Side-chain recognition in a minibinder designed against ADL324Wp

The target was ADL324Wp from Eremothecium, possibly a single domain of that protein.

Target sequence: MPKRLRTEEYSCNQEDERSDSQVIVCNDPPCSGARISMHIYPSHVAEHHDNVCAACNKNMITERMLQLHLQELHDPFNSNKALECYEADCMQQFQTHSKRREHLITVHEYPMNARLDIVYTGYNDTTT

Starting binder sequence: SNSSLIEEIKKAARELAKKYGVSPKQVKALEKLLDKLASEPDPDVIFDKVVKLIKIFGFPPSFVKAFKLELEEIIEKELAKQ

The two are predicted to dock like this:
Amino acid sequence: MPKRLRTEEYSCNQEDERSDSQVIVCNDPPCSGARISMHIYPSHVAEHHDNVCAACNKNMITERMLQLHLQELHDPFNSNKALECYEADCMQQFQTHSKRREHLITVHEYPMNARLDIVYTGYNDTTT
Amino acid sequence: SNSSLIEEIKKAARELAKKYGVSPKQVKALEKLLDKLASEPDPDVIFDKVVKLIKIFGFPPSFVKAFKLELEEIIEKELAKQ
């Protein structure tokens, strides 16, 4: 069956009413005992756990963002490296995050209100 | 190519943006990046990338939640046609 996962069971903290034979219990942060249907578990992992920083538990949501986060915040051997563009195929480097933000908005057409601090803070879909 | 799928996703984004008060400029930025996904052959990869894009682009959490559900339906219908 090539059908993709149904994700109507969206949140890690969602109330679980599913059959126990088809459920995985996820305890990886930010989950705390979430009961996830077996067939949607791969999608759940991709969204909530695949790109979580092991050092600080922040969800970077993309592989590229996790790479940058680790280089900039958690690599003691690379403290002087210039900042890199969020787009993996863009080779531009920056001395400041302010210049990186300007580049992302003007060159890559990111919206002005984009969450461009995610590399430092991670993403949390319960925040406003 | 998945050009027709991408156009369906854009239509859903525009309609939902009106409901959640998302600016036309923010939707247009999303649409430009969605066009880059038309060459992606796997609808499940498209789903994954779109969800991540709307999070990074700062769409409201209520929009993200609603759009994700609509996107799942769109992708499921596309997979059923293949």

All structures and binding outcomes described here were predicted by computation, and none came from an assay.

Variant 1. Carrying glutamine 26 to threonine in helix 2, the binder was predicted to bind more strongly than the starting design. Gln26 had hydrogen-bonded to target Asn113, whereas the shorter threonine found no lasting partner. Elsewhere, binder Phe47 came to rest against target Ile40. That new nonpolar contact may have outweighed the lost bond, though its link to the edit was unclear. This variant became the running best.

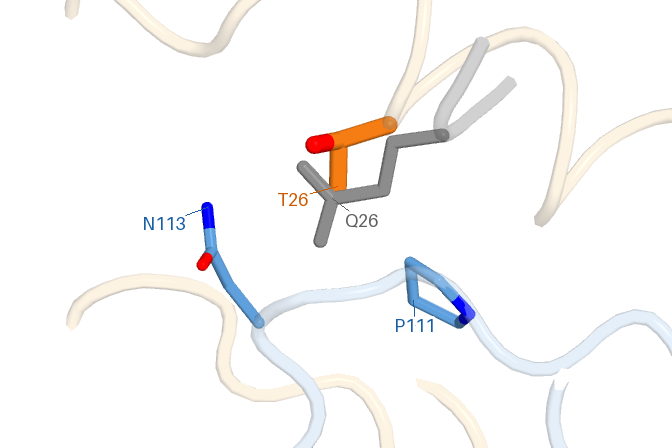
Glutamine 26 to threonine near target Pro111 and Asn113, with the old side chain in gray, the new one in orange and target residues in blue. Only one of the repeated predictions is pictured each time, with dashes for its possible hydrogen bonds; the text counts only contacts that most of the models share.

Variant 2. Threonine 26 to asparagine was evaluated with aspartate 44 to tyrosine, in helix 3. The predicted verdict was a gain. Asn26 restored the hydrogen bond to target Asn113. Asp44 had lain against target His39, while the larger tyrosine covered target Ile40 and Ser43 and hydrogen-bonded to the Ser43 backbone. Binder Glu76 also gained a bond to target Ser37. An aromatic ring plausibly suited the nonpolar Ile40, but neither edit could be credited alone. Both were carried forward.

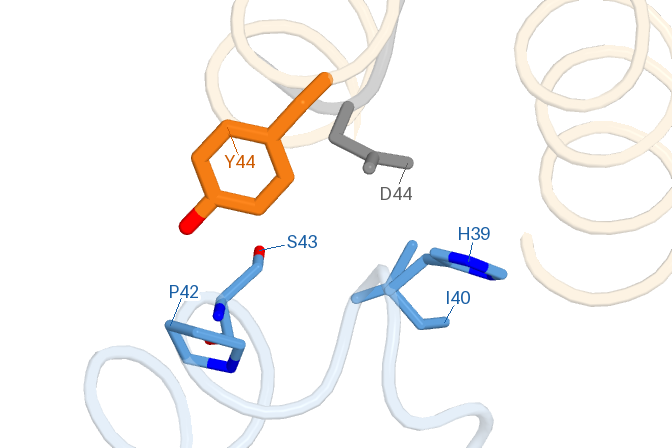
Aspartate 44 to tyrosine beside target His39, Ile40 and Ser43.

Variant 3. Given lysine 55 to valine and phenylalanine 57 to serine, both in helix 3, the model expected greatly diminished binding. Lys55 had formed a salt bridge with target Glu47 and lain along target Ile61 and Tyr123, while Phe57 had rested on the target loop at Tyr110 and Pro111. The edits removed a charge and an aromatic ring together, and no reliable binding arrangement emerged. Both were discarded.

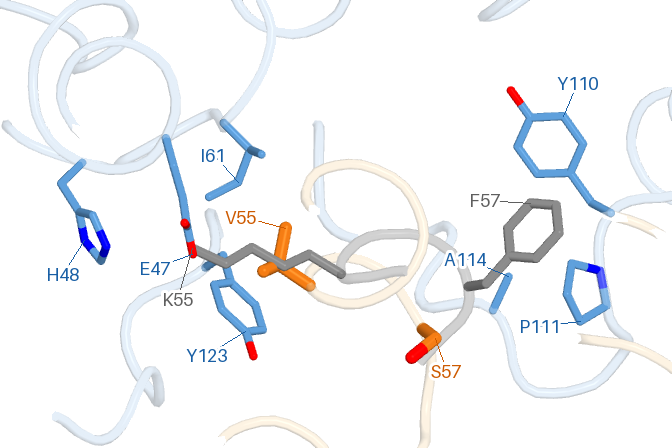
Lysine 55 to valine and phenylalanine 57 to serine, with target Glu47, Ile61, Tyr110, Pro111 and Tyr123.

Variant 4. Isoleucine 56 to lysine with phenylalanine 57 to tyrosine was predicted to weaken affinity severely. Ile56 had sat against target Ile61 and Tyr110, its backbone hydrogen-bonded to that of target Arg115. The variant could not be placed on the target with confidence. A charge in this nonpolar setting was a plausible cause, although the hydroxyl added at position 57 was a second change. Neither edit was kept.

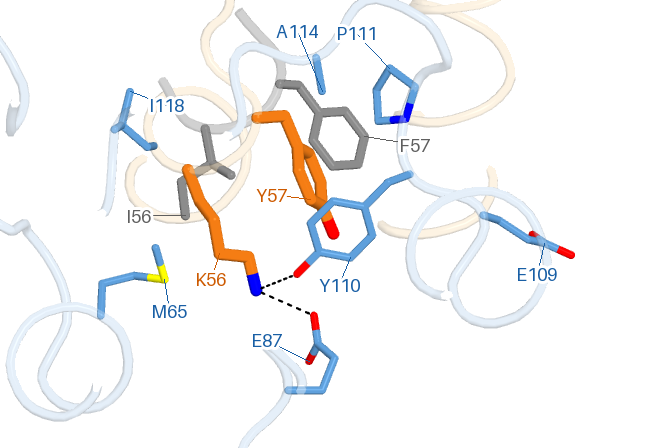
Isoleucine 56 to lysine and phenylalanine 57 to tyrosine, with target Met65, Tyr110, Pro111 and Ile118.

Variant 5. Lysine 55 to leucine and isoleucine 56 to leucine produced looser predicted binding than the running best. Leu55 still touched target Glu47, Ile61 and Tyr123 but could form no salt bridge. Leu56 kept target Ile61 and the backbone bond to Arg115, while exchanging Tyr110 for Ile118. Binder Lys52 and Pro61 lost contact with target Glu47 and Asp125, respectively. Hydrocarbon side chains apparently preserved the arrangement without fully replacing the original charge and shape, and the pair was dropped.

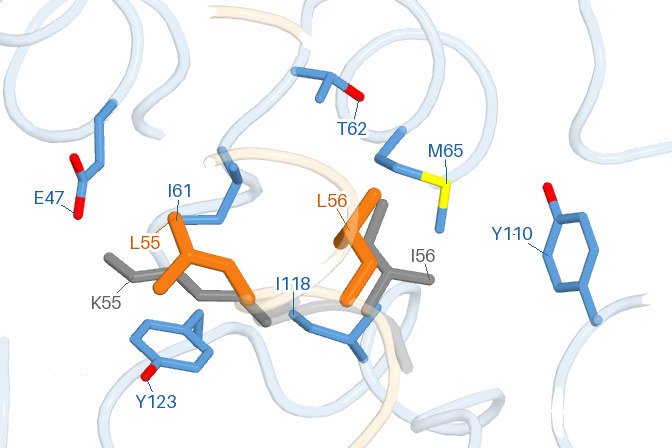
Lysine 55 and isoleucine 56, each to leucine, among target Glu47, Ile61, Tyr110, Ile118 and Tyr123.

Variant 6. With lysine 25 to glutamine in helix 2 and valine 64 to leucine in helix 4, the binder was probably stronger than the running best, by prediction. Residue 25 only grazed target Met112 before and after, and residue 64 traded a faint contact with target Tyr123 for one with Glu47. Binder Tyr44 left target Ser43 and gained His39, and binder Glu76 lost its bond to target Ser37. These contacts did not explain the gain. Both edits entered the running best.

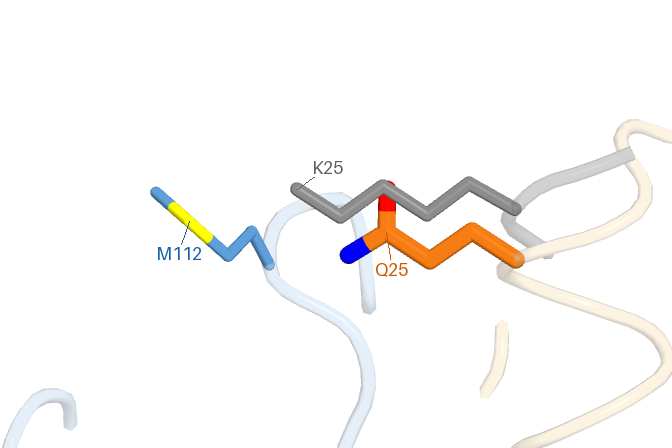
Lysine 25 to glutamine next to target Met112.

Variant 7. Tyrosine 44 to serine was evaluated with glutamate 73 to aspartate, in helix 4. The computed verdict was a large loss. Ser44 hydrogen-bonded to the backbone of target His39 but gave up the ring's packing against His39 and Ile40. Residue 73 had no persistent contact in either form, which made the missing ring the likelier cause. New contacts from binder Glu76 to target Ser37 and from binder Leu79 to target His39 did not compensate, and the running best stood.

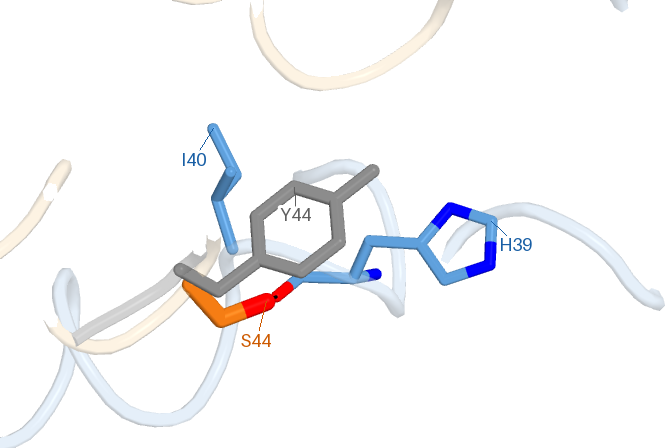
Tyrosine 44 to serine beside target His39 and Ile40.

Variant 8. Given lysine 65 to asparagine and lysine 68 to phenylalanine, both in helix 4, the model expected much poorer binding. Lys65 had only brushed target Gln14, but Lys68 had formed a salt bridge with target Glu47. Neither replacement held a contact, and the binder shifted, with its Gln25 now against target Pro111. The lost charge pair seemed the more probable cause, though it was not isolated. The edits were set aside.

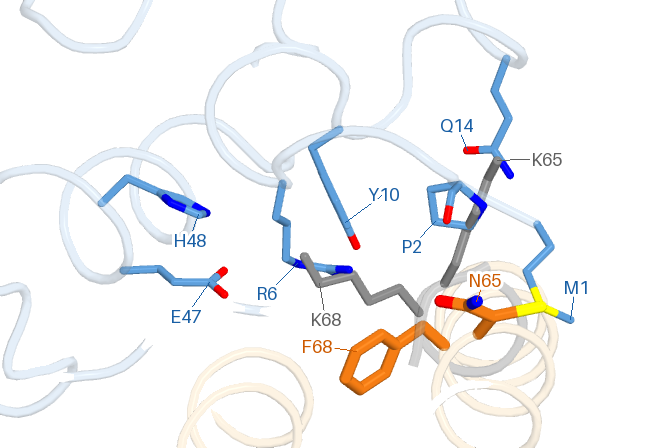
Lysine 65 to asparagine and lysine 68 to phenylalanine, with target Tyr10, Gln14, Glu47 and His48.

Variant 9. Phenylalanine 57 to tyrosine, made alone, left predicted affinity about as it was. The ring still lay on target Tyr110 and Pro111. Binder Gln25 gained contacts with target Pro111 and the Met112 backbone, while binder Asn26 lost target Asn113 and binder Ala29 lost Pro111. The tolerance of the hydroxyl pointed to Lys56 as the main liability in variant 4. Phe57 was retained.

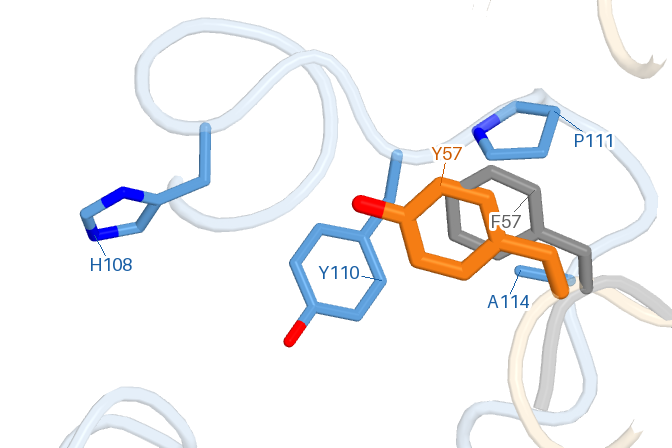
Phenylalanine 57 to tyrosine against target Tyr110 and Pro111.

Variant 10. Lysine 55 to glutamine produced far looser predicted binding than the running best, with no dependable placement on the target. Lysine had offered a hydrocarbon stem to target Ile61 and Tyr123 and a positive tip to target Glu47. Glutamine is shorter, neutral and polar, so it probably served neither role well. This edit showed that a change at position 55 alone could undo the modelled complex, and it was rejected.

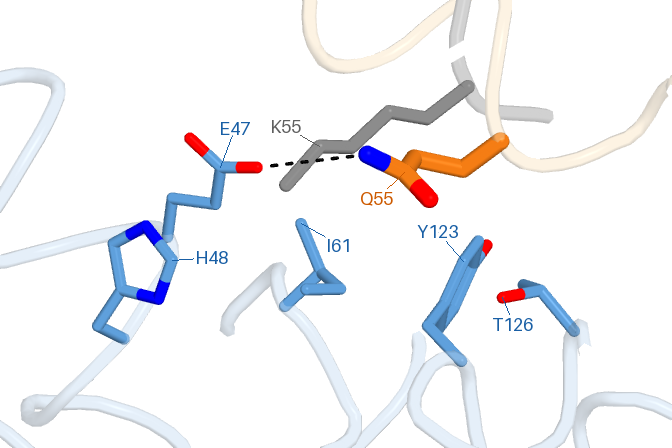
Lysine 55 to glutamine near target Glu47, Ile61 and Tyr123.

Variant 11. Carrying tyrosine 44 to phenylalanine and lysine 68 to isoleucine, the binder was predicted to be much weaker than the running best. Phe44 kept target His39 but lost Ile40, and Ile68 offered nothing in place of the salt bridge to target Glu47. Binder Lys36 gained a salt bridge to target Glu109, and binder Glu76 and Leu79 reached target Ser37 and His39, without offsetting the loss. Either edit could have been responsible, and neither was kept.

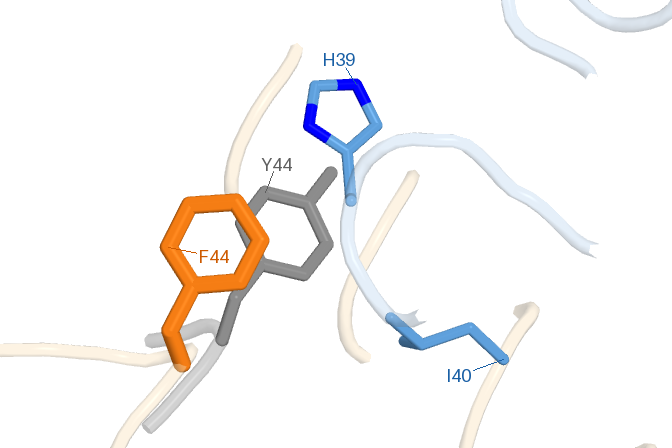
Tyrosine 44 to phenylalanine beside target His39 and Ile40.

Variant 12. Lysine 55 to glutamine was evaluated with lysine 68 to asparagine. The predicted verdict was a heavy loss. Neutral amides replaced both lysines that had paired with target Glu47, and no credible complex was found. Because Gln55 alone had already had this effect, the variant said little about position 68. The running best was unchanged.

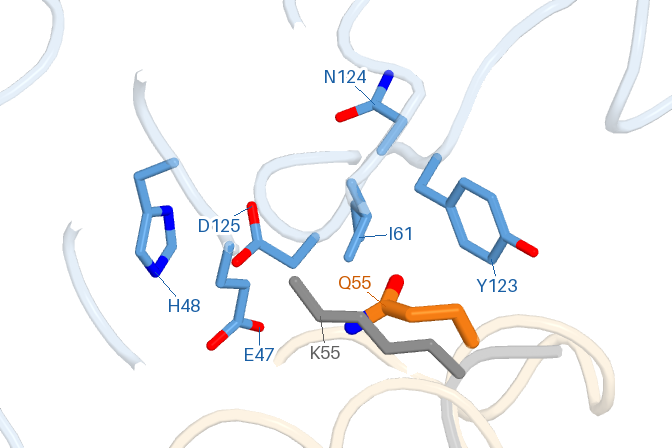
Lysine 55 to glutamine with target Glu47, His48, Ile61 and Tyr123.

Variant 13. Given lysine 32 to arginine in helix 2, the model expected essentially unaltered binding. In the running best, Lys32 made only marginal contact with target Glu109, whereas arginine formed a salt bridge with it. The pair may have been exposed to water, where a salt bridge often yields little net benefit. Lys32 stayed.

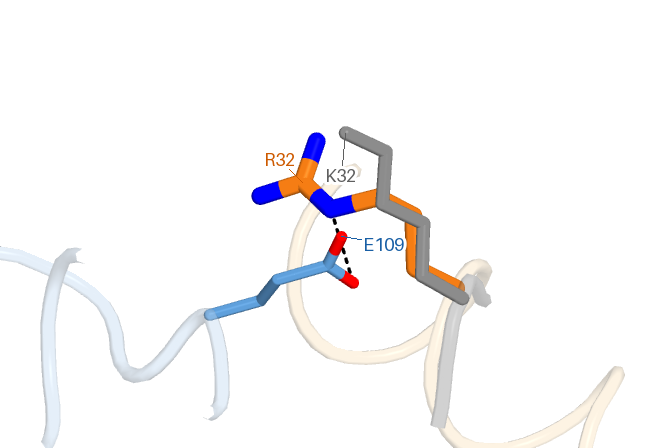
Lysine 32 to arginine facing target Glu109.

Variant 14. Lysine 68 to isoleucine with glutamate 72 to aspartate, both in helix 4, sharply weakened predicted affinity. Glu72 had formed a salt bridge with target Arg18, hydrogen-bonded to Ser37 and lain against Ile40. Aspartate kept the charge with a shorter reach, while Ile68 again removed a partner of target Glu47. The variant had no well-defined position on the target, so the two effects could not be separated. Both edits were discarded.

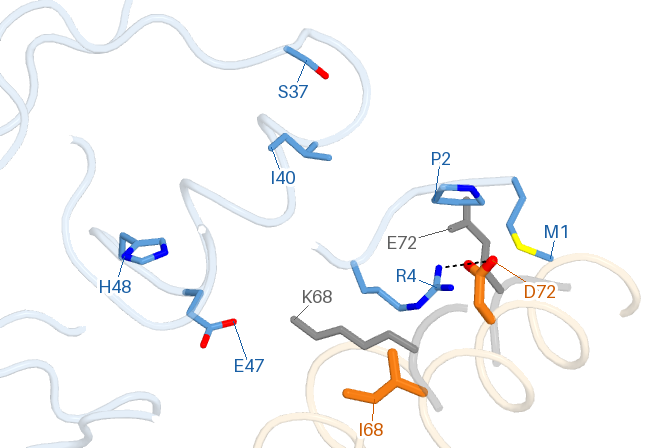
Lysine 68 to isoleucine and glutamate 72 to aspartate, with target Ser37, Ile40, Glu47 and His48.

Variant 15. Leucine 69 to alanine in helix 4 produced predicted binding roughly equivalent to that of the running best. Neither side chain held a stable contact with the target. Alanine favors helices, and trimming this position apparently cost the interface nothing. The edit was not carried forward.

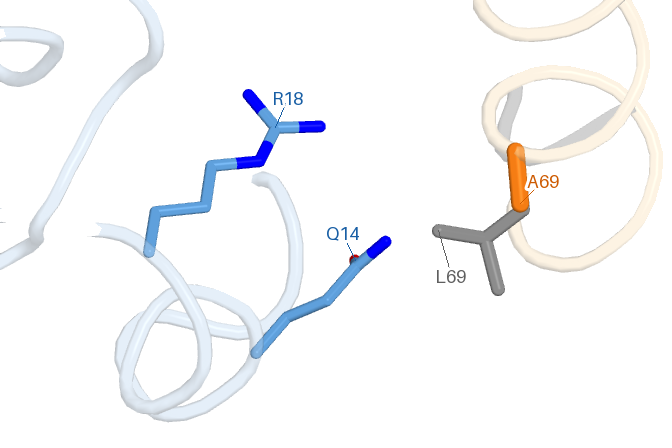
Leucine 69 to alanine near target Gln14 and Arg18.

Variant 16. Carrying alanine 29 to lysine in helix 2, the binder was predicted to be little different from the running best. Ala29 had touched target Pro111. Lysine kept that contact and also lay against target Glu109, without forming a salt bridge. Its slender, flexible chain seemed to be accommodated at no benefit, and Ala29 remained.

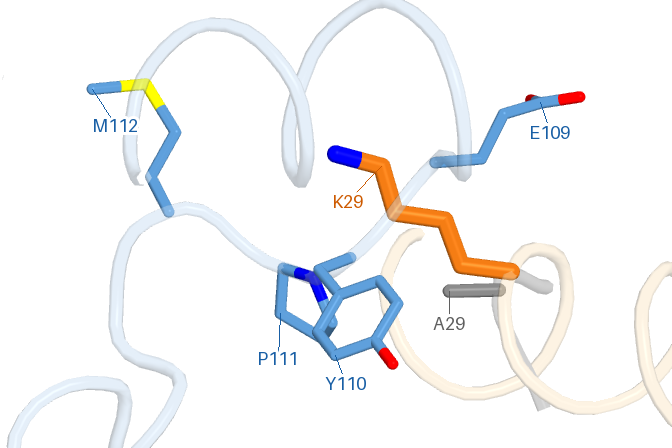
Alanine 29 to lysine beside target Glu109 and Pro111.

Variant 17. Alanine 29 to phenylalanine was evaluated, and the computed verdict was a large loss. The close contact between Ala29 and target Pro111 gave way to a complex that could not be modelled reliably. Since lysine had been tolerated, length alone was an unlikely cause. A broad, rigid ring probably could not bend away from the target loop as lysine could. The edit was dropped.

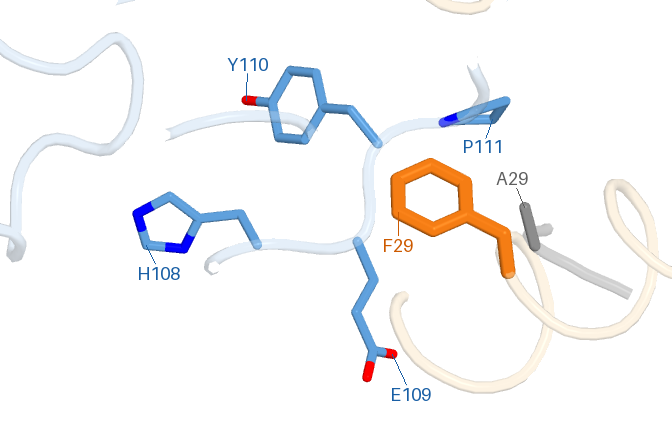
Alanine 29 to phenylalanine with target His108, Glu109, Tyr110 and Pro111.

Variant 18. Given lysine 55 to tryptophan and lysine 68 to glycine, the model expected greatly reduced binding and found no convincing arrangement. Both charged partners of target Glu47 were gone. Tryptophan may also have crowded target Ile61 and Tyr123, and glycine may have destabilized binder helix 4. The running best kept both lysines.

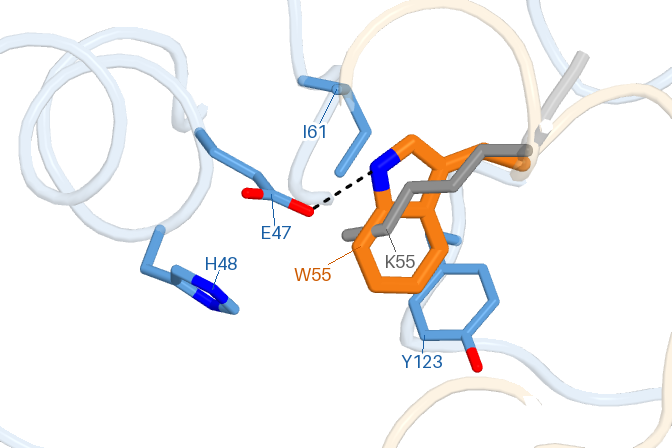
Lysine 55 to tryptophan among target Glu47, His48, Ile61 and Tyr123.

Variant 19. Leucine 53 to lysine in helix 3 improved predicted affinity for the target. Leu53 had made no sustained contact, whereas lysine reached target Glu87 and formed a salt bridge. Binder Gln25 also settled against target Pro111 and Met112 and hydrogen-bonded to the Met112 backbone. The gain probably came from engaging an additional acidic residue while leaving the central contacts intact. This edit was carried forward.

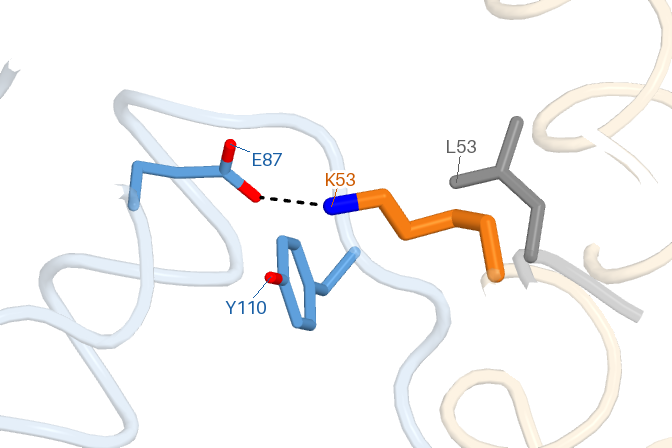
Leucine 53 to lysine near target Glu87 and Tyr110.

Variant 19 was the best design overall. It differed from the start at Gln25, Asn26, Tyr44, Lys53 and Leu64, and it was predicted to bind far better, with a confidently modelled interface.

Final binder sequence: SNSSLIEEIKKAARELAKKYGVSPQNVKALEKLLDKLASEPDPYVIFDKVVKKIKIFGFPPSFLKAFKLELEEIIEKELAKQ

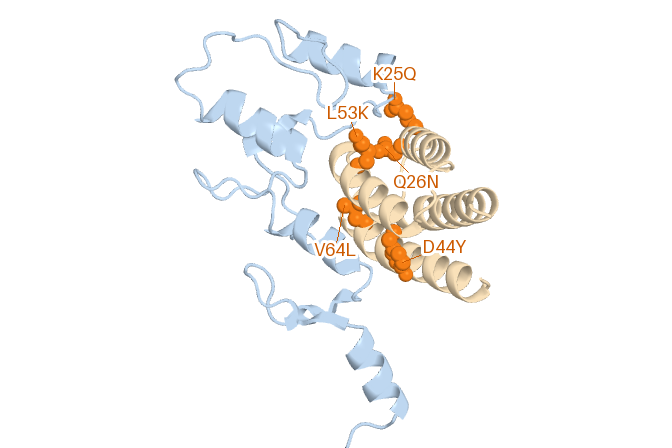
The whole final complex, with the target in pale blue, the binder in pale orange and the side chains that differ from the start as orange spheres.

The predictions favored an interface centered on binder helix 3. Position 55 called for lysine, with its charge at target Glu47 and its stem along target Ile61 and Tyr123. Position 56 suited isoleucine, against target Ile61 and Tyr110, and position 57 accepted either phenylalanine or tyrosine over target Tyr110 and Pro111. At either side of this center, the best design placed Tyr44 on target His39 and Ile40 and Lys53 opposite target Glu87.

In binder helix 4, the predictions supported keeping Lys68 as a further partner for target Glu47, and more tentatively Glu72 for its reach to target Ser37 and Ile40, though neither was edited alone. In binder helix 2, Gln25 and Asn26 supplied hydrogen bonds to the target loop at Met112 and Asn113, and position 29 needed a small or flexible side chain.

The predictions argued against neutralizing Lys55 or Lys68, placing a charge at position 56, removing the ring at 44 or 57, and putting a bulky aromatic at 29. An added contact did not guarantee better predicted binding: the salt bridge from binder Arg32 to target Glu109 made no clear difference, whereas the one from binder Lys53 to target Glu87 accompanied a gain.